The target is L-2,4-diaminobutyric acid acetyltransferase from Gammaproteobacteria.

Target sequence: MMNDVITLHKPKAEDGMDLFELVERCPPLDPNSSYCNLLHCSHFAETGVAATCNNRLVGFVSGYLKPSTSDVWFVWQVAVDAEARGCGLAKRMLKSVLERQNLTNVKYIETTITLDNKASWGLFKSLAKELNAAIEEEPFFDEQKHFKGKHNTEYLVRIGPFS

Starting minibinder sequence: MSPEARRIFDSLSERQQEFVRVRMAAMRLAGLGDEWLWWTLALVAGRGANPAWWRYAADEVARHLDPEEAERLRRRVEEVLRR

The predicted pose of the binder on its target:
């Protein structure tokens, strides 16, 4: 494994297609429309982060401050390329955004996680522990007429408060 | 609506467009600003197939409405979801 440097930077509008392709390389992440990815690289760039290695996008956190409750950072997706896994990049990215001046009033993180996504559960539980914060979840999918097995259950996860 | 927002809106299905219109009417009634438009477009463009997201988004706006208007918004969202 090379000791290549992974650099974190704010997303740029030009990153939108690279983000689309990164998400495609990261099962089980759901794909976004290209317009959704462009929004995360433009209007929401101040609350996301891109990770680059050798001019290749290898990580991305997309999210936004909820307009009704700006002390809540909603994390849309965390994507880490297979090549960049195993070195703590996901948590490093999340922490880098939380340290920004525009997030100093954030006291909660919200996200959604499917029941079977062990990597995401581990990540956010570990983050909550480092923040000395509670982690709570509630079922998010509640479609009576389209009942699926519990394997498809998605949870709204909330971490906080923290200082 | 800016040209960028118009392009995104025009790319949505009829059902998705109706949801955006319902949300915008509620946001206007609640006195909420333009940042809610970008949030709404991101939700619909990224996760608009999942009814839980439409209900979640509606509940976020409903907090800014009196109880009768909040119930009207929730009812309208369910009507759009059934189409």
């Amino acid at each position: 494994m090379m000791n290549d440097v992974i650099t974190l930077h704010k997303p740029k509008a030009e990153d939108g297609m690279d983000l689309f392709e990164l998400v495609e390389r990261c099962p089980p992440l759901d794909p976004n429309s290209s317009y959704c990815n462009l929004l995360h690289c433009s209007h929401f760039a101040e609350t996301g982060v891109a990770a680059t290695c050798n001019n290749r996008l290898v990580g991305f956190v997309s999210g936004y401050l909820k307009p009704s409750t700006s002390d809540v950072w909603f994390v849309w997706q965390v994507a880490v390329d297979a090549e960049a896994r195993g070195c703590g990049l996901a948590k490093r990215m999340l922490k880098s955004v939380l340290e920004r001046q525009n997030l100093t009033n954030v006291k909660y993180i919200e996200t959604t996680i499917t029941l079977d996504n062990k990597a995401s559960w581990g990540l956010f539980k570990s983050l909550a522990k480092e923040l000395n914060a509670a982690i709570e979840e509630e079922p998010f999918f509640d479609e009576q007429k389209h009942f699926k097995g519990k394997h498809n259950t998605e949870y709204l996860v909330r971490i906080g408060p923290f200082s | 609506m800016s040209p960028e927002a118009r392009r995104i809106f025009d790319s949505l299905s009829e059902r998705q467009q109706e949801f955006v219109r319902v949300r915008m009417a509620a946001m206007r009634l609640a006195g909420l600003g333009d940042e809610w438009l970008w949030w709404t477009l991101a939700l619909v463009a990224g996760r608009g197939a999942n009814p839980a997201w439409w209900r979640y988004a509606a509940d976020e706006v409903a907090r800014h409405l009196d109880p009768e208007e909040a119930e009207r918004l929730r009812r309208r969202v369910e009507e759009v979801l059934r189409r």

All structures and effects described here are computed predictions, not measurements, and real binding may differ.

The first step puts proline in place of the binder's Ala45, and leucine in place of both Ala52 and Tyr56. Affinity is expected to fall sharply, and the model cannot place the variant with confidence. On the target, Ala45 hydrogen-bonds through its backbone to Ser33, Ala52 touches Phe140, and Tyr56 bonds to Lys66 and Glu110 while lying against Phe140 and Leu156. Proline may distort the helix, and leucine lacks tyrosine's hydroxyl. The starting design remains the incumbent.

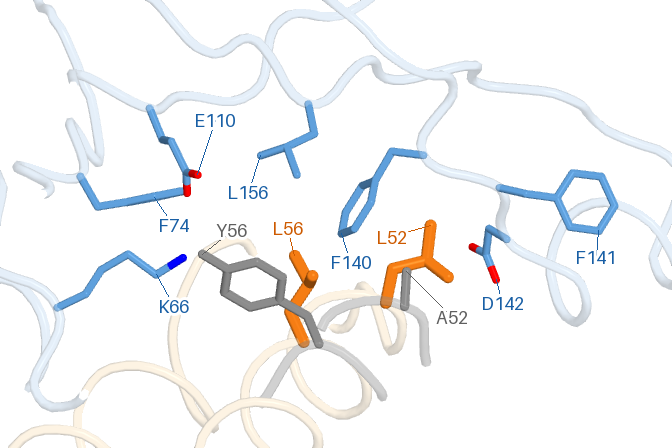
Leucine in place of binder Tyr56 and Ala52 near target Lys66, Glu110 and Phe140, with old side chains gray, new ones orange and target residues blue. Throughout, dashed lines are the polar contacts of just the one model drawn; only those that persist from model to model count as bonds in the text.

Next, phenylalanine goes in place of binder Leu43 and Ala45, and isoleucine in place of Pro51. These substitutions are expected to reduce affinity greatly, leaving no reliable binding pose. Leu43 normally rests on the target's Trp76 and Pro51 on its Glu143. Two new rings may be too bulky for this stretch of the third helix.

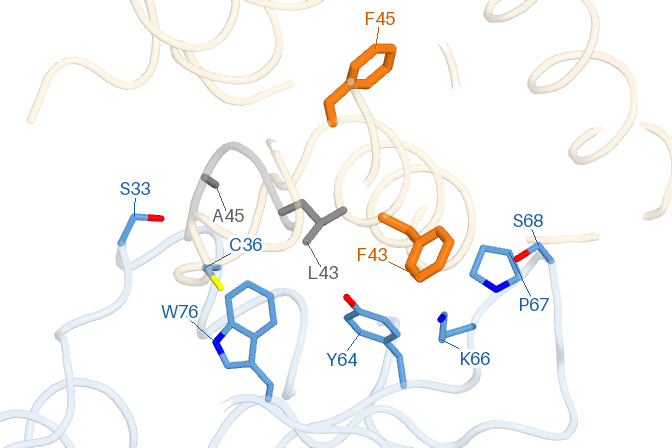
Phenylalanine in place of binder Leu43 and Ala45, overlaid on the incumbent's pose near target Ser33, Cys36 and Trp76.

Step three places leucine at binder Ala42, glycine at Ala49 and glutamine at Asn50, and is expected to enhance affinity. Alanine reached only the target's Phe44, whereas leucine meets Cys36, Leu39, His40, Phe44 and Tyr64, apparently filling a largely hydrophobic pocket. Gln50 settles against target Phe147, and position 49 has no lasting contact either way. Binder Tyr56 gives up its hydrogen bonds, but Ala45 and Arg47 gain backbone bonds to target Ser33 and Asn32. All three substitutions enter the incumbent.

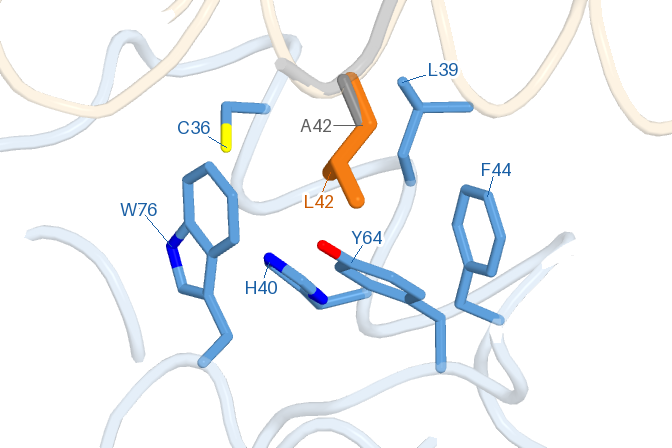
Leucine in place of binder Ala42, among target Cys36, Leu39, His40, Phe44 and Tyr64.

With histidine in place of binder Ser11 and phenylalanine in place of Trp38, predicted affinity rises again. Position 11, in the first helix, still touches the target's Tyr35, and position 38 still covers its Leu39, His43 and Phe44. The unchanged partners leave the gain unexplained. This variant becomes the incumbent.

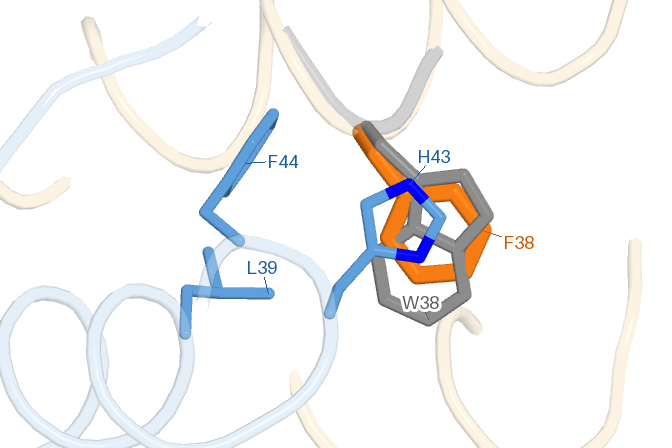
Phenylalanine in place of binder Trp38, beside target Leu39, His43 and Phe44.

Arginine in place of binder Glu35, tyrosine in place of Trp39 and proline in place of Glu60 are together expected to reduce affinity severely. No dependable pose emerges. In the incumbent, Glu35 hydrogen-bonds to target His43, Trp39 bonds to Tyr64 and lies against Pro67, and Glu60 bonds to Ser68. Proline within the fourth helix could also disturb the fold.

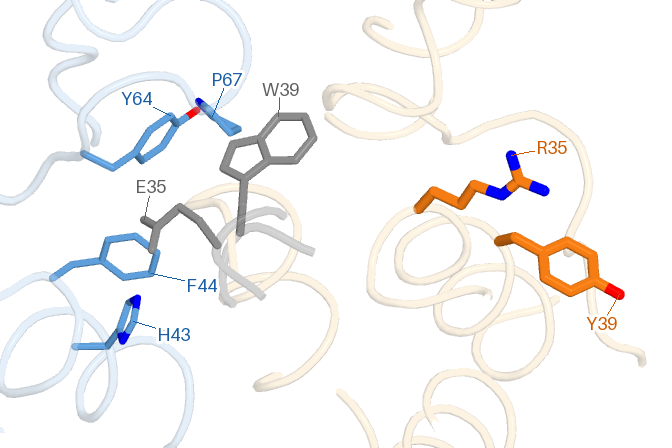
Tyrosine in place of binder Trp39 and arginine in place of Glu35, overlaid on the incumbent's pose near target His43, Tyr64 and Pro67.

Step six tries lysine in place of binder Glu35 and tyrosine in place of Trp53. Lower affinity is expected. Lysine leaves the target's His43 for the backbone of Pro67. Tryptophan spanned target Phe74, Thr112, Phe140 and Phe141, while tyrosine reaches only Phe141 and Phe147, suggesting that this aromatic patch suits the larger ring. The binder's 47–48 loop also loses backbone bonds.

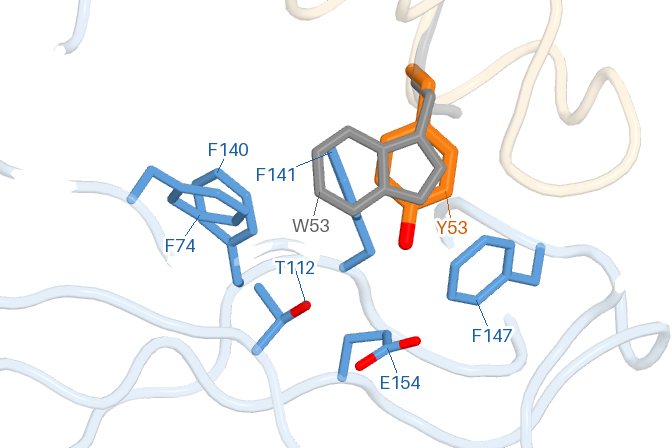
Tyrosine in place of binder Trp53, with target Phe74, Thr112, Phe140, Phe141 and Phe147.

Leucine in place of binder Phe38, with asparagine back in place of Gln50, is expected to reduce affinity. Asparagine keeps the contact with target Phe147, but leucine holds only His43, letting go of Leu39 and Phe44. Binder Trp39 also loses its bond to target Tyr64. A flat ring probably covers the surface beneath position 38 better than a branched chain.

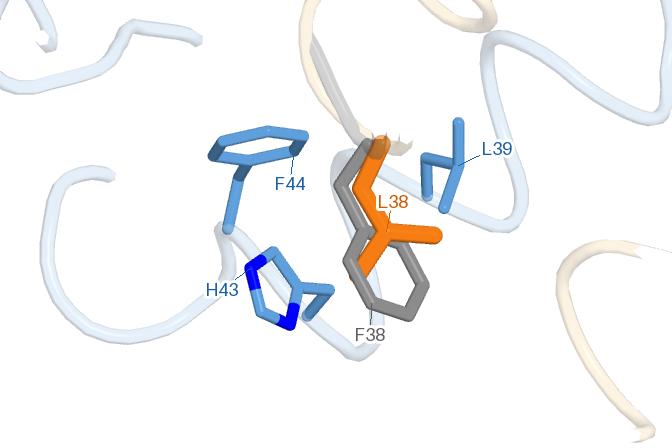
Leucine in place of binder Phe38, next to target Leu39, His43 and Phe44.

The eighth step puts valine in place of binder Gly48 and glycine in place of Tyr56. A large drop in affinity is expected, and the variant's position on the target is uncertain. Gly48 makes a main-chain hydrogen bond with target Pro31, in a loop shape that valine might resist. Glycine at 56 removes the ring lying on target Phe140 and Phe141 and may loosen the helix.

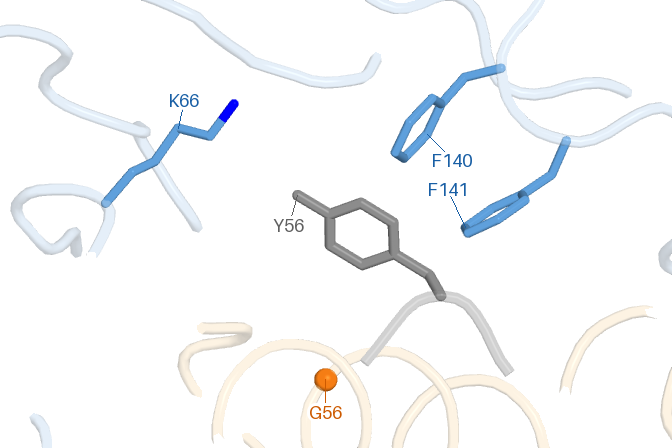
Glycine in place of binder Tyr56, overlaid on the incumbent's pose near target Phe140 and Phe141.

Histidine in place of binder Ala45 and isoleucine in place of Ala52 are expected to reduce affinity steeply, again without a trustworthy pose. Ala45 sits against target Cys36 with its backbone bonded to Ser33, and Ala52 now nestles against Phe141 and Phe147. Either site may lack room for a larger group.

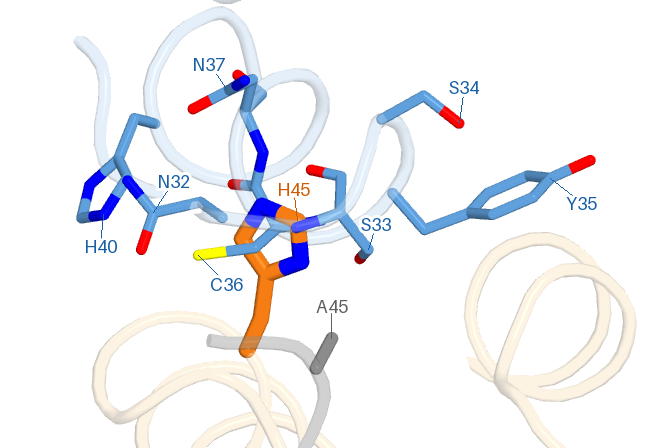
Histidine in place of binder Ala45, overlaid on the incumbent's pose near target Ser33, Tyr35 and Cys36.

Step ten puts isoleucine in place of binder Arg23 and tryptophan back in place of Phe38. The pair is expected to enhance affinity greatly, and both join the incumbent. The contacts do not show why. Position 23, in the second helix, has no persistent target partner before or after, and tryptophan meets the same target Leu39, His43 and Phe44. Broader ring coverage or an effect on the binder's own fold is possible, but neither substitution is tested alone.

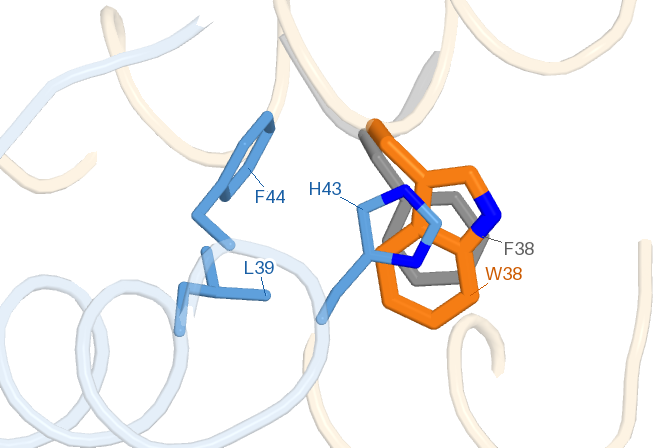
Tryptophan in place of binder Phe38, against target Leu39, His43 and Phe44.

When lysine goes in place of binder Arg47 and aspartate in place of Glu60, affinity is expected to decline. Lysine preserves the hydrogen bonds to target Asn32 and the Trp76 backbone, and still lies along Trp76, but the main-chain bond to Pro31 disappears. Aspartate turns a glancing contact with target Ser68 into a hydrogen bond. Positive charge alone may not be enough to seat the loop.

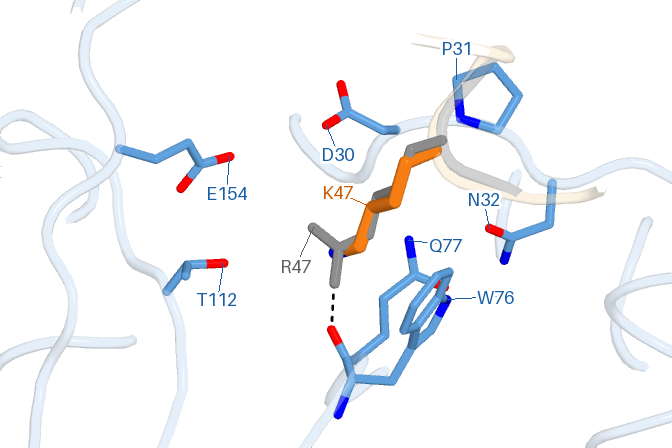
Lysine in place of binder Arg47, near target Pro31, Asn32 and Trp76.

The next step combines leucine in place of binder Arg47, lysine in place of Gln50 and arginine in place of Ala52. It is expected to reduce affinity substantially. Leucine still touches target Trp76 but loses the bonds to its backbone and to Pro31. Lys50 and Arg52 both leave target Phe147, forming salt bridges with Asp30 and Glu154 respectively. These charge pairs seem a poor exchange for the lost packing and backbone bonds.

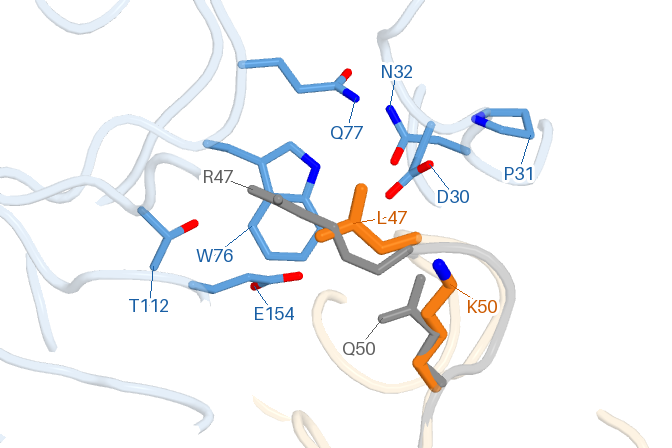
Leucine in place of binder Arg47 and lysine in place of Gln50, with target Asp30, Pro31 and Trp76.

Methionine in place of binder Leu41 and glutamine in place of Glu60 leave expected affinity about the same. Old and new side chains alike only graze the target, at Leu39 and Ser68 respectively, so these positions appear peripheral. Binder Ile8 slips off target Tyr35, and the incumbent is retained.

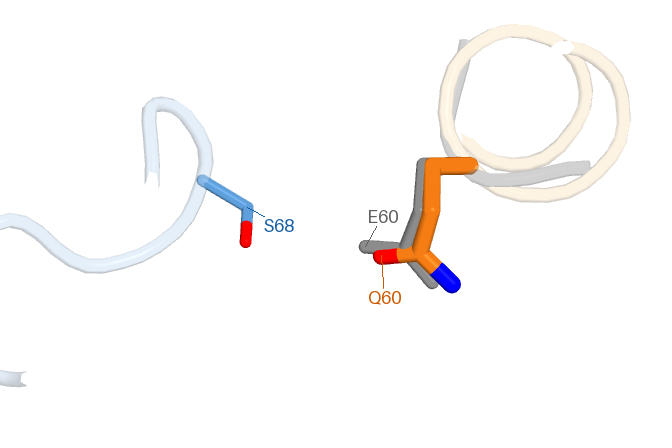
Glutamine in place of binder Glu60, beside target Ser68.

Step fourteen has methionine in place of binder Glu35 and isoleucine in place of Leu42. Little change in affinity is expected. Methionine trades the bond to target His43 for packing on Phe44, while binder Glu4 picks up His43. Isoleucine keeps target Leu39, His40 and Phe44 and exchanges Cys36 and Tyr64 for Trp76. The pocket seems to accept either aliphatic shape, and the incumbent stays.

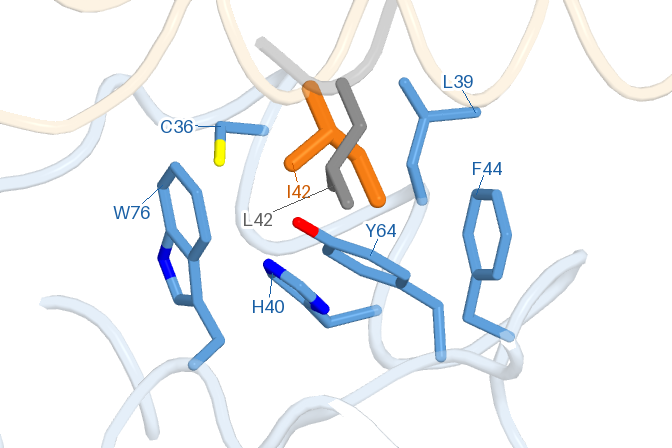
Isoleucine in place of binder Leu42, among target Leu39, His40, Phe44 and Trp76.

Asparagine in place of binder Arg47, phenylalanine in place of Gly48 and serine in place of Gln50 are expected to reduce affinity. Asn47 keeps none of arginine's contacts, Phe48 leans on target Ser33 instead of bonding to Pro31, and Ser50 hardly reaches Phe147. The shorter chains at 47 and 50 probably cannot span the gap.

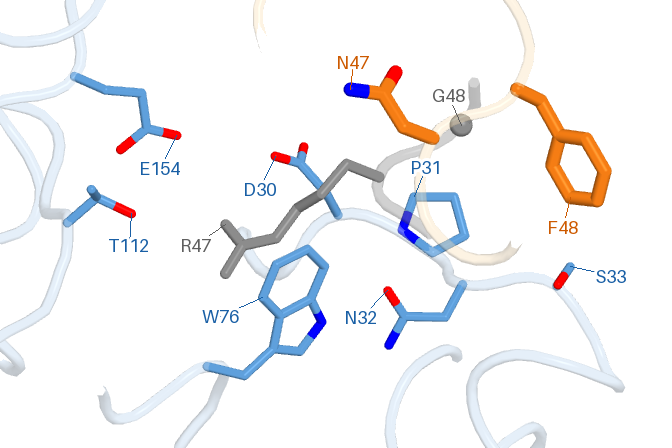
Asparagine in place of binder Arg47 and phenylalanine in place of Gly48, near target Pro31, Ser33 and Trp76.

With valine in place of binder Trp36 and phenylalanine in place of Gly46, the expected loss of affinity is large. Valine keeps target Pro67 but not Ser68. Phenylalanine presses on target Asn32, Cys36 and Trp76, which glycine only skimmed. Meanwhile binder Trp38 loses target Phe44 and Ala45 loses its main-chain bond with Ser33, as though the new ring wedges the partners apart.

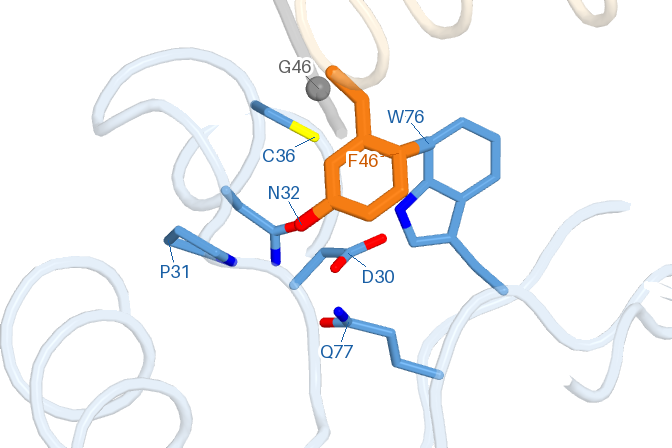
Phenylalanine in place of binder Gly46, with target Asn32, Cys36 and Trp76.

Lysine in place of binder Ala45 and histidine in place of Gly46 are expected to reduce affinity markedly. Histidine hydrogen-bonds to target Asn32 and Trp76, and lysine adds packing on Tyr35. However, the backbone-to-backbone bonds from binder positions 45 and 47 to target Ser33 and Pro31 both vanish. The added side-chain contacts apparently cost the close approach of the main chains.

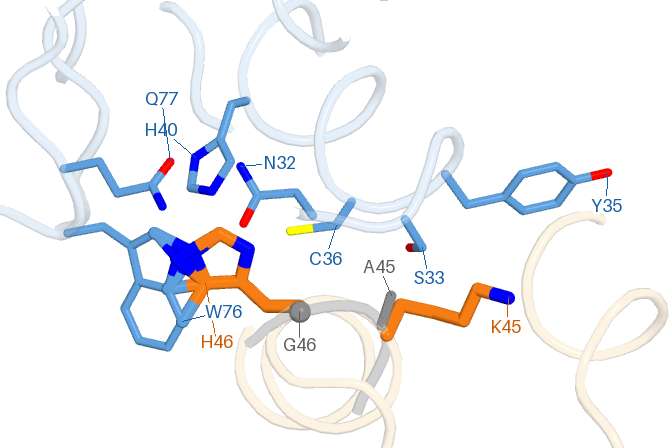
Histidine in place of binder Gly46 and lysine in place of Ala45, near target Asn32, Ser33, Tyr35 and Trp76.

Step eighteen puts tyrosine in place of binder Trp38 and valine in place of Gly46, and much weaker binding is predicted. Tyrosine retains all of tryptophan's partners. Valine touches target Trp76, but neighboring binder residues lose backbone bonds to target Pro31, Asn32 and Ser33. As with the other replacements of Gly46, crowding is a plausible cause.

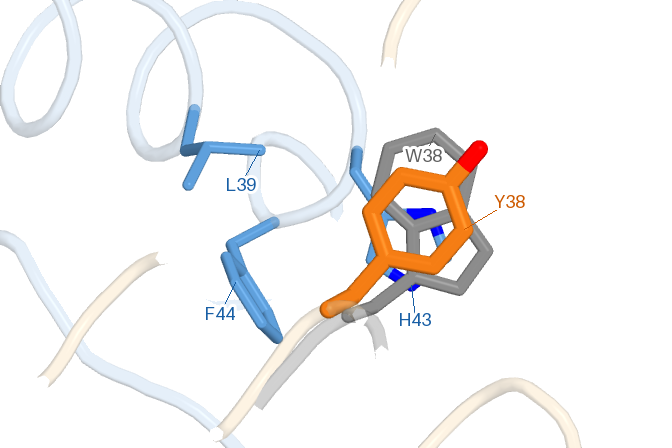
Tyrosine in place of binder Trp38, beside target Leu39, His43 and Phe44.

The best design overall is the incumbent from step ten, carrying His11, Ile23, Leu42, Gly49 and Gln50. Its interface is modelled confidently, and its expected affinity is far above that of the start.

Final sequence: MSPEARRIFDHLSERQQEFVRVIMAAMRLAGLGDEWLWWTLLLVAGRGGQPAWWRYAADEVARHLDPEEAERLRRRVEEVLRR

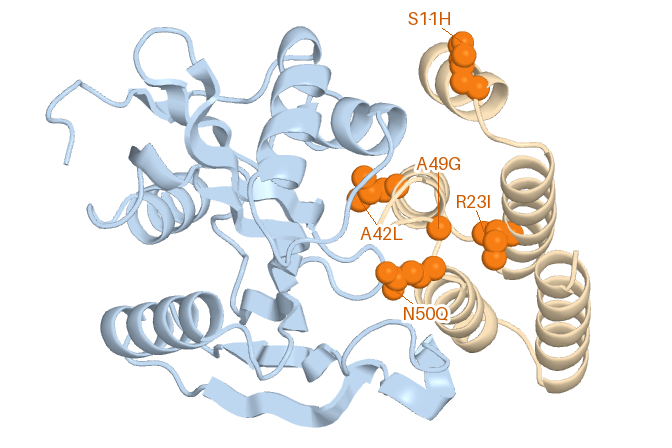
The final complex, with the target pale blue, the binder pale orange and side chains that differ from the start as orange spheres.

Although every step changes several residues at once, the predictions consistently favor hydrophobic packing around a closely fitted loop. The binder's third helix does best with tryptophan at 38 over target Leu39, His43 and Phe44, and leucine or isoleucine at 42 in the adjoining pocket. Binder Trp36 and Trp39 cover the target around Pro67, and Leu43 meets Trp76. In the fourth helix, the favored arrangement is large aromatics at 53 and 56 with alanine at 52, facing the target's Phe140, Phe141 and Phe147, helped by a contact from Gln50. Binder Ile8 and His11 add packing on target Tyr35.

Between the third and fourth helices, the predictions favor binder Ala45, Gly46, Arg47 and Gly48, which let the backbone bond to target Pro31, Asn32 and Ser33 while arginine reaches Trp76. They disfavor bulk at 45, 46, 48 or 52, replacement of Arg47, smaller residues at 53 or 56, and proline within these helices. New salt bridges or side-chain contacts do not appear to repay the loss of those backbone bonds.